A leucine on an exposed strand edge marked this site on the target, a DUF4440 domain-containing protein from an unclassified Sphingomonas. A 93-residue minibinder paired a short strand with that edge and laid two helices over the leucine and the neighboring sheet. Nothing here was measured: the structures were predicted, and each mutation's effect was inferred from how a model rated the interface.

Target sequence: MKIEVGQREIIDVIERFWRAMDARDTVTASTLVASDLIVIDAFAPFHWAGANSFNRWVDSLWAFCDSNDISVGQTTLRAPSRLNIAGDHGYVVSPAIMASARGNELVSQQGMVITTLRRLDGAWRIATLVWAGR

Starting binder: GFFDITTVTMTPEDREPIKEFFTFAREVQAFISSSTTVTDRKRRRALDKARDIVEEIVEKLIEALQNGASPEEIKEIVKRGIRAFLLALAGFQ

Computed backbone of the complex, before any changes:
């Protein structure tokens, strides 16, 4: 039995998701999330759930950035500080660094990304994504 | 501090080159991410290198802005980052 296979699969999904988001490849990113994704983020309306939540979150993100002259920059996740797998459910807490240009400021911010995952049709998908400050 | 936020003010003249750097970085990462001609391992390694370049250049920009660097110095840091991306792309292909 491959004791760490599930951990590697989950970490790979999260890393592929953020690499796709950093590359603005929302088509690839959408393949890595559950259809009932929940997102909590630091800009209004702070919470996206229900039908097509991923695309609504992404559209809101780009609109927020455009309206406020924010260049969505780079999100780097570090090794998880917590990683639990129970059957077809995963829970991961990852330290993160986000760099961006916001108006007339260059910002480098540390925080935590909380990710839950479900195994759906043989593949791990992100079910909840939370940006949490420290 | 608790939140570990570093914020530094950009002059209007510095703002556009820095925003262009983030745009260029995104475009390079998108190009690498969409490639179908290399292995997943090579793609992942190239994306990791691209991420390292962004982190290094952002650190350099913050330090330079904090120290009152001229617009020319800021543009030079941006140009170095763009060159690093171009070299990484040459090795990727």
């Amino acid at each position: 039995m491959k004791i760490e296979v599930g951990q590697r699969e989950i970490i790979d999904v999260i890393e592929r998701f953020w690499r796709a988001m950093d590359a603005r490849d929302t088509v690839t990113a959408s393949t890595l999330v559950a259809s009932d994704l929940i997102v909590i983020d630091a800009f209004a309306p702070f919470h996206w759930a229900g039908a097509n939540s991923f695309n609504r979150w992404v559209d809101s993100l780009w609109a927020f950035c455009d309206s406020n002259d924010i260049s969505v920059g780079q999100t780097t996740l570090r090794a998880p500080s917590r990683l639990n797998i129970a059957g077809d459910h995963g829970y991961v807490v990852s330290p993160a660094i986000m760099a961006s240009a916001r108006g007339n400021e260059l910002v480098s911010q540390q925080g935590m990304v909380i990710t839950t995952l479900r195994r759906l049709d043989g593949a791990w998908r992100i079910a909840t994504l939370v940006w949490a400050g420290r | 501090g608790f939140f570990d936020i570093t914020t530094v003010t950009m002059t209007p003249e510095d703002r556009e080159p820095i925003k262009e750097f983030f745009t260029f970085a995104r475009e390079v990462q998108a190009f690498i991410s969409s490639s179908t001609t290399v292995t997943d391992r090579k793609r992942r390694r190239a994306l990791d290198k691209a991420r390292d370049i962004v982190e290094e250049i952002v650190e350099k920009l913050i330090e330079a802005l904090q120290n009152g660097a001229s617009p020319e110095e800021i543009k030079e840091i941006v140009k170095r980052g763009i060159r690093a991306f171009l070299l990484a792309l040459a090795g990727f292909q």

Binder residues 4 to 10 made backbone hydrogen bonds along the target from Gln110 to Asn104. The first helix set Phe22 against the sheet beside target Leu106, and the second reached toward target Arg19 and Arg78. Each mutant was compared with its parent, the best design up to that point.

Phe22→Tyr ranked far worse than the starting design. The phenylalanine had rested on target Gly73, Ala99, Ser100, Ala101 and Leu106, and with tyrosine the binder could no longer be placed reliably. The only addition was a hydroxyl, which was probably costly to bury against this largely nonpolar patch.

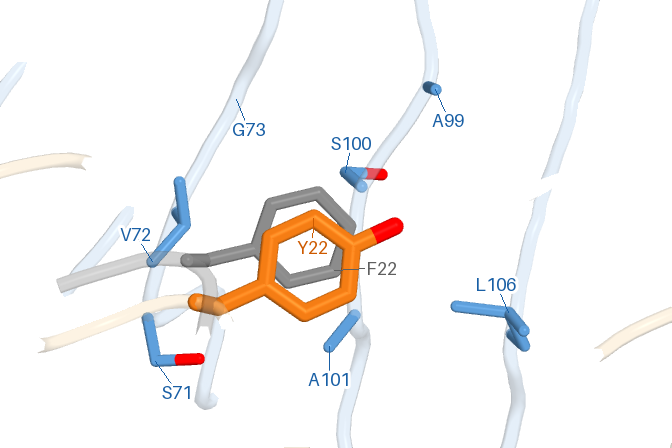
Phe22→Tyr, with the old side chain in gray, the new one in orange, and target residues including Gly73, Ala99, Ala101 and Leu106 in blue. These views use one predicted model apiece and draw its polar contacts as dashes; the description keeps to bonds found in a majority of the models.

Leu61→Phe, in the second helix, was predicted to be strongly deleterious. Binder Leu61 had only grazed target Leu106, yet the mutant gave no trustworthy complex. So slight a contact hardly explained the loss, though the larger ring may have disturbed the binder's own packing.

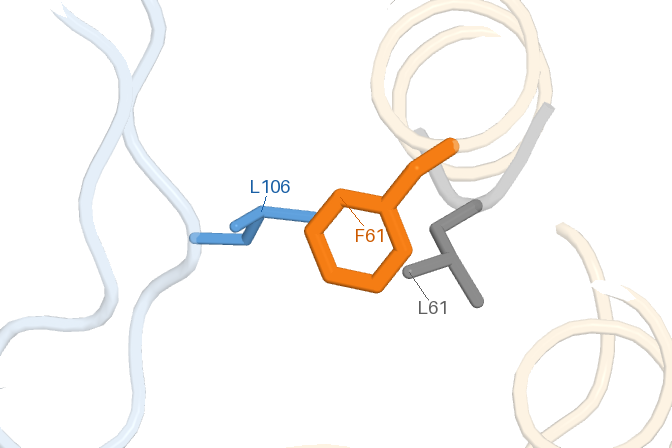
Leu61→Phe near target Leu106, with the mutant superimposed on the parent's pose.

Predicted binding was reduced by Arg26→Tyr/Glu55→Lys. In the first helix, Tyr26 removed a positive charge from beside target Arg24 and made a hydrogen bond involving backbone with target Gln74. In the second, Lys55 lay against target Ile97, giving up the glutamate's salt bridge to Arg78. Binder Asp52 took over that arginine, while Asp48 lost its bridge to target Arg19. Reversing a charge near Arg78 was a plausible cost, but neither mutation was tested alone.

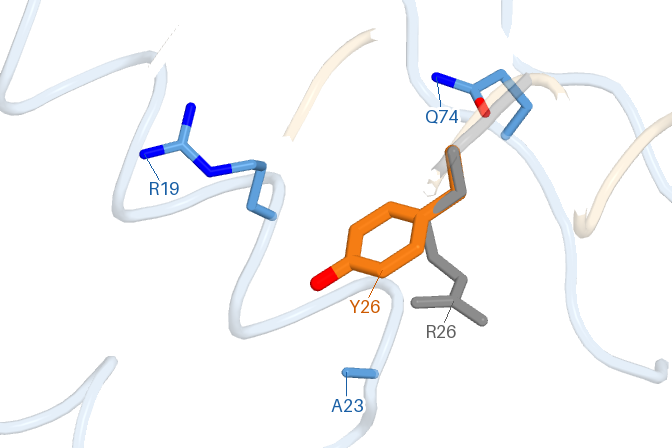
Arg26→Tyr near target Arg19, Ala23 and Gln74, with the parent superimposed on the new pose.

Thr7→Val was computed to be favorable and became the new parent. On the binder strand, threonine had touched target Glu105, whereas valine reached both Glu105 and Val107. Exchanging a hydroxyl for a methyl preserved the β-branching that suits a strand and probably gave target Val107 a better nonpolar neighbor.

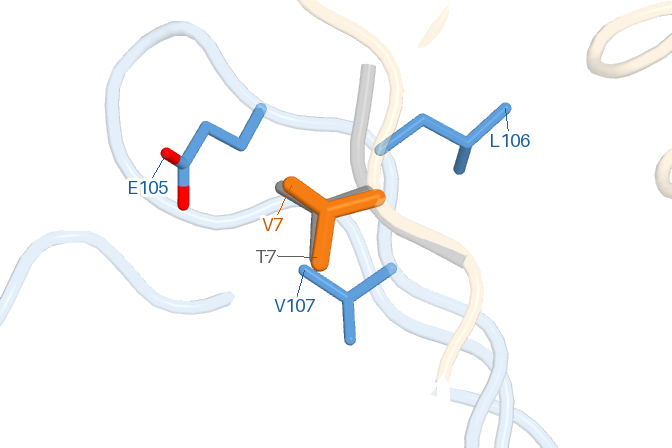
Thr7→Val beside target Glu105, Leu106 and Val107.

For Gly1→Val/Leu61→Phe, the predicted effect was strongly negative. In the parent, the terminal Gly1 had no consistent partner and Leu61 leaned on target Leu106; the mutant had no dependable placement. Phe61 was the likelier cause, given its earlier result alone.

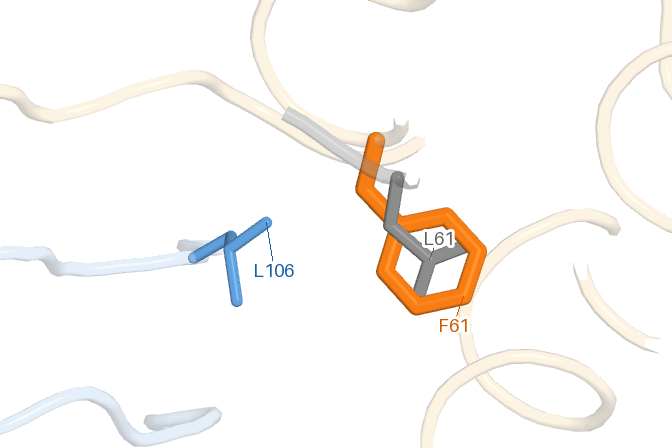
Leu61→Phe beside target Leu106.

Phe22→Tyr/Glu55→Leu ranked far below the parent. Binder Phe22 had covered target Ala99 to Ala101 and Leu106, and Glu55 had touched target Thr76, but the new contacts were too uncertain to read. Whatever a nonpolar residue at 55 offered, it did not rescue the tyrosine.

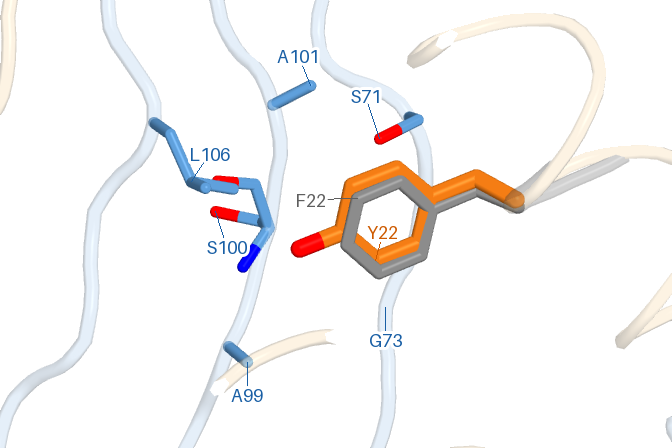
Phe22→Tyr overlaid on the parent's pose, near target Gly73, Ala99, Ala101 and Leu106.

With Phe3→Ser/Met10→Arg, predicted binding was sharply reduced. These loop residues flanked the binder strand: Phe3 had lain on target Gly111 and Met112, while Met10 had hydrogen-bonded backbone to backbone with target Asn104 and covered Asn104 to Leu106. No convincing complex remained. A charge beside Leu106 may have unseated the strand, although loss of the ring could also have contributed.

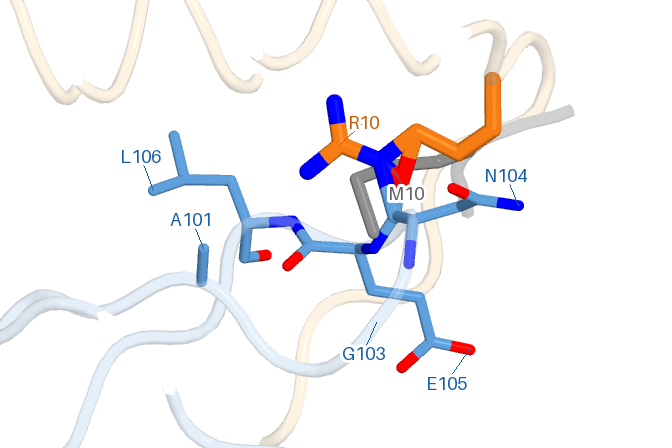
Met10→Arg among target Ala101, Gly103, Asn104, Glu105 and Leu106.

Phe22→Asp was computed to be highly unfavorable. The ring's contacts around target Ala101 and Leu106 gave way to an unresolved binding mode. Aspartate would cover less surface and have to shed water without a compensating charge, which fitted the idea that this patch disfavored polar groups.

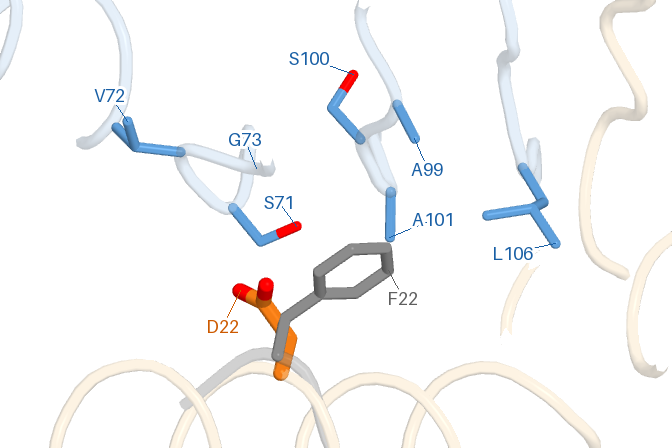
Phe22→Asp overlaid on the parent's pose, facing target Ser71 to Gly73, Ala99 to Ala101 and Leu106.

Val7→Ile ranked worse. Isoleucine met the same target residues as valine, Glu105 and Val107, while binder Glu55 moved from target Thr76 to Ile97. The contacts offered no clear explanation; the extra carbon simply found no new partner.

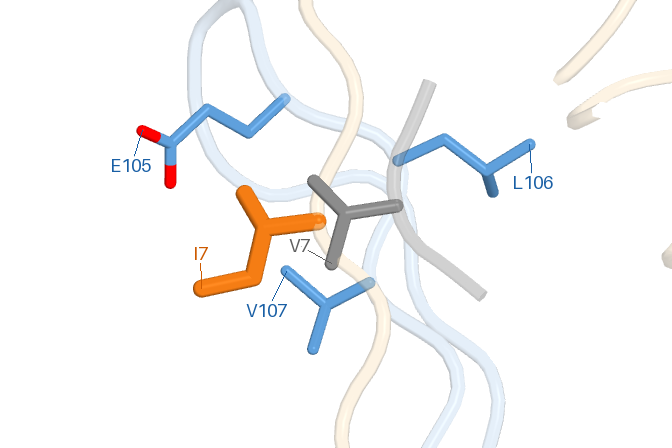
Val7→Ile alongside target Glu105, Leu106 and Val107.

Phe22→Ile was predicted to be roughly neutral and was not kept. Isoleucine held on to target Ser100 and Ala101 but lost Ala99 and Leu106, and several contacts elsewhere were exchanged. Apparently the position did not need an aromatic ring, provided it retained some nonpolar bulk.

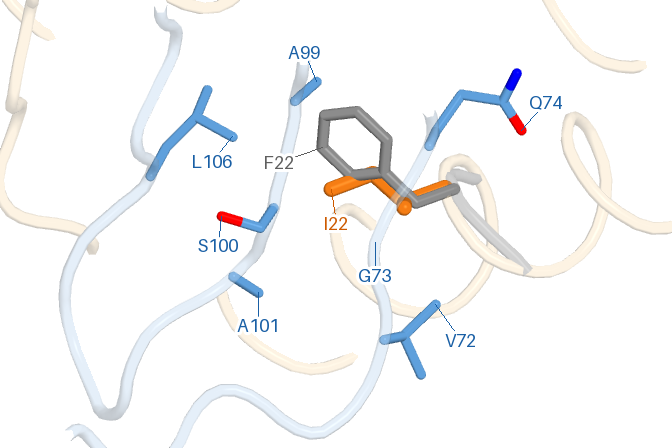
Phe22→Ile near target Val72 to Gln74, Ala99 to Ala101 and Leu106, with the parent overlaid on the new pose.

Ile18→Met, a helical turn from position 22, had a large negative predicted effect. Isoleucine had just brushed target Ala101 and Leu106, and the methionine mutant could not be positioned with confidence. Those contacts explained little, but a longer, more flexible side chain might have upset the packing between the binder's helix and strand.

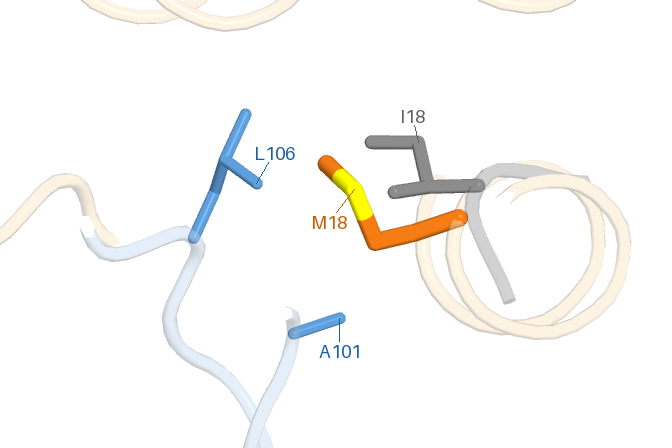
Ile18→Met overlaid on the parent's pose, near target Ala101 and Leu106.

Phe2→Tyr/Phe22→Tyr was predicted to be severely deleterious. Near the binder's terminus, Phe2 had made only glancing contact with target Gln110, whereas Phe22 had sat squarely on the sheet. As with the earlier Tyr22 mutants, no reliable arrangement emerged, again suggesting that the hydroxyl at 22 was responsible.

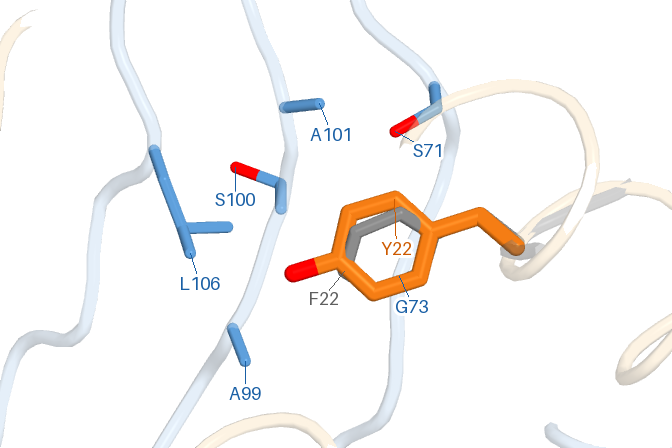
Phe22→Tyr superimposed on the parent's pose, with target Ser71, Gly73, Ala99 to Ala101 and Leu106.

Arg44→Asp improved predicted binding and was carried forward. In the parent, this second-helix arginine had only skimmed target Arg19, a like charge. Aspartate settled against Arg19 and formed a salt bridge, so the gain probably came from turning repulsion into attraction. Meanwhile, hydrogen bonding to target Gln74 passed from binder Gln29 to Arg51.

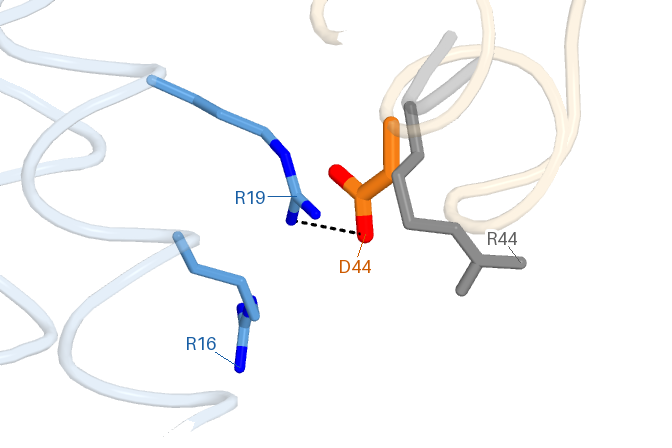
Arg44→Asp near target Arg16 and Arg19.

Phe3→Pro/Asp4→Pro left predicted binding essentially unchanged, and the parent stayed. Pro3 touched target Gln110 and Gly111, where phenylalanine had reached Gly111, Ala132 and Gly133. Pro4 retained the backbone hydrogen bond to target Gln110, presumably through its carbonyl, since proline has no amide hydrogen. This loop seemed to depend more on its backbone than on its side chains.

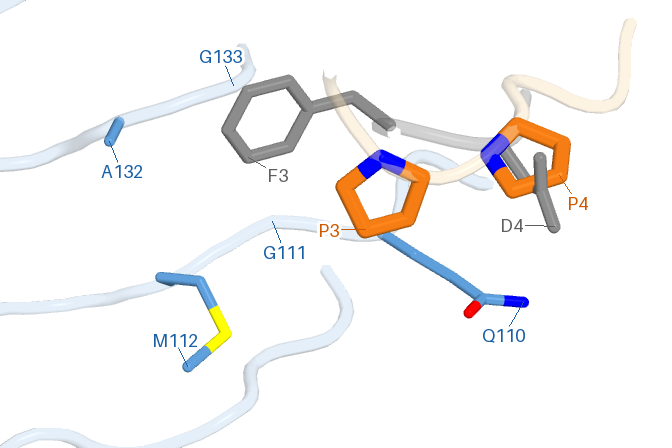
Phe3→Pro/Asp4→Pro beside target Gln110 to Met112, Ala132 and Gly133.

Phe2→Asn ranked about level with the parent and was set aside. Neither side chain engaged the target consistently, which probably explained why so large a chemical change mattered so little.

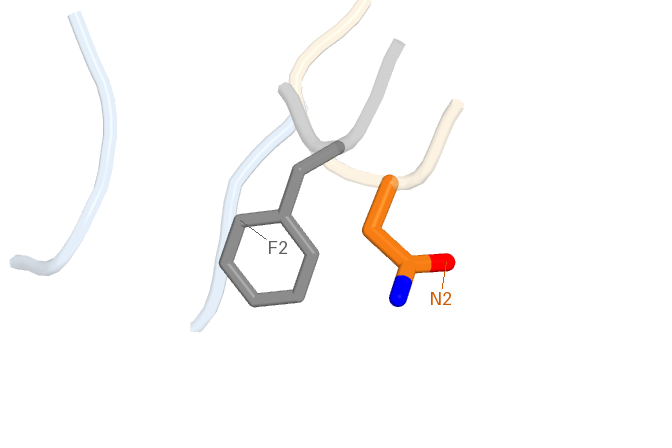
Phe2→Asn, with no target residue near enough to be drawn.

Arg15→Lys/Phe22→Leu was predicted to be beneficial, and both mutations entered the parent. In the first helix, Lys15 kept the arginine's hydrogen bond to target Asn104 and added one to the backbone of Gly103. Leu22 stayed on target Ser100 and Ala101, trading Ser71, Gly73 and Leu106 for Val72 and Ala99. The binder shifted, bringing its Ile18 onto target Leu106 and its Lys19 onto target Val72, at the cost of a salt bridge to target Asp69. The smaller leucine may have let the helix seat better, but its contribution could not be separated from the lysine's.

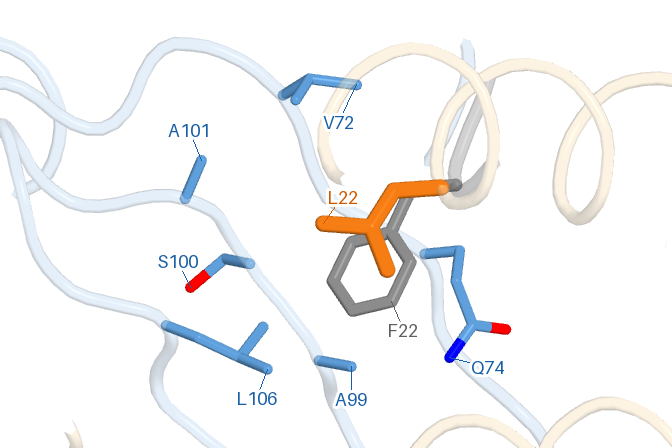
Phe22→Leu near target Val72, Gln74, Ala99 to Ala101 and Leu106, with the parent overlaid on the new pose.

Leu22→Gly ranked much worse. Where leucine had covered target Val72 and Ala99 to Ala101, glycine scarcely reached Ser71 and Val72. The binder moved again, and its Ile18 came off target Leu106. Removing the side chain likely left the patch unfilled, and glycine may also have loosened the helix.

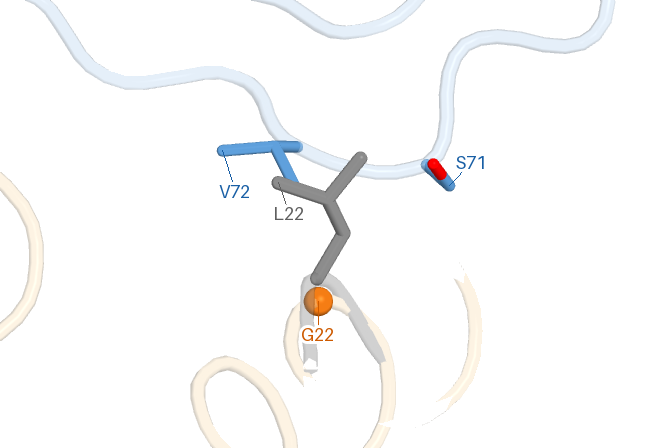
Leu22→Gly near target Ser71 and Val72, with the parent superimposed on the new pose.

The predicted effect of Phe3→Lys/Val54→Ile was positive, and the pair was retained. Binder position 3 had no stable partner before or after. In the second helix, Val54 had been at the limit of contact with target Gln74 and Thr76, whereas isoleucine rested against Gln74. Binder Glu55 and Ile62 also gained contact with target Ile97 and Leu106, respectively. Closer packing of this helix was the more visible explanation, though an effect of Lys3 could not be excluded.

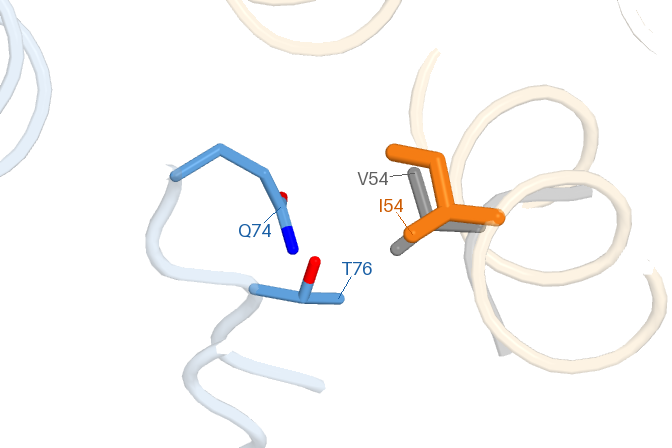
Val54→Ile beside target Gln74 and Thr76.

Asp40→Trp/Val58→Ile, both in the second helix, ranked better and was adopted. Trp40 gave up the aspartate's salt bridge to target Arg8 but lay against both that arginine and target Ile3, surfaces suited to a broad indole ring. Ile58 touched target Ala99, as valine had. Binder Arg43 also gained a salt bridge to target Asp12, and Ile54 reached target Thr76. Either mutation, or both, could have supplied the gain.

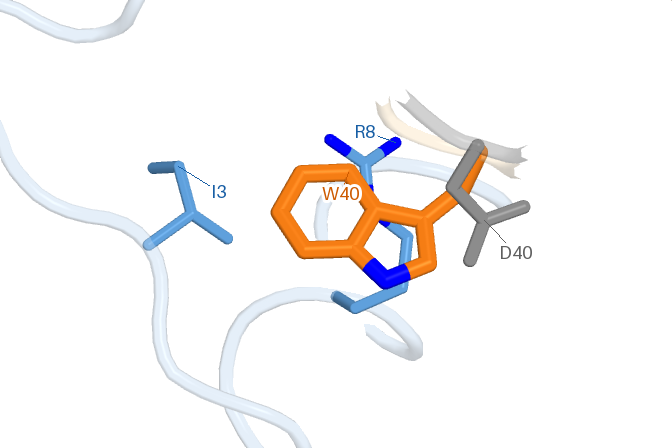
Asp40→Trp beside target Ile3 and Arg8.

That mutant was the best design overall, ranking far above the start with a confidently predicted interface. It carried Phe3→Lys/Thr7→Val/Arg15→Lys/Phe22→Leu/Asp40→Trp/Arg44→Asp/Val54→Ile/Val58→Ile.

Final binder: GFKDITVVTMTPEDKEPIKEFLTFAREVQAFISSSTTVTWRKRDRALDKARDIIEEIIEKLIEALQNGASPEEIKEIVKRGIRAFLLALAGFQ

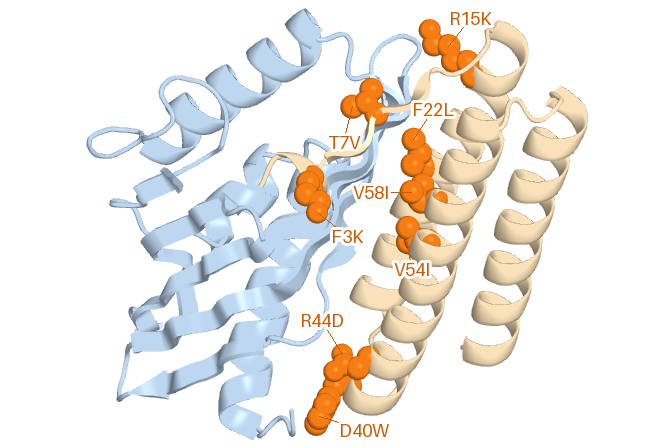
The whole final complex, with the target in pale blue, the binder in pale orange and the side chains that differ from the start as orange spheres.

The predictions favored a binder that paired its backbone with the target edge from Asn104 to Gln110 and surrounded target Leu106 with nonpolar side chains, here Val8, Met10, Ile18 and Leu65. At binder position 7, valine was preferred to threonine or isoleucine. Position 22 needed hydrophobic bulk: phenylalanine and isoleucine were comparable, and leucine ranked better when accompanied by Lys15.

Along the second helix, the favored designs placed Trp40 on target Ile3 and Arg8, Ile54 on target Gln74 and Thr76, and Ile58 on target Ala99, although each arrived with another mutation. Acidic residues suited the target's arginines. Binder Asp44 paired first with target Arg19 and finally with Arg8, while Asp48, Asp52 and Glu55 gathered around target Arg78.

The predictions argued most strongly against tyrosine, aspartate or glycine at binder position 22, methionine at 18 and phenylalanine at 61. Arginine at 10 and lysine at 55 were suspect only from double mutants, while positions 2 to 4 tolerated several quite different side chains.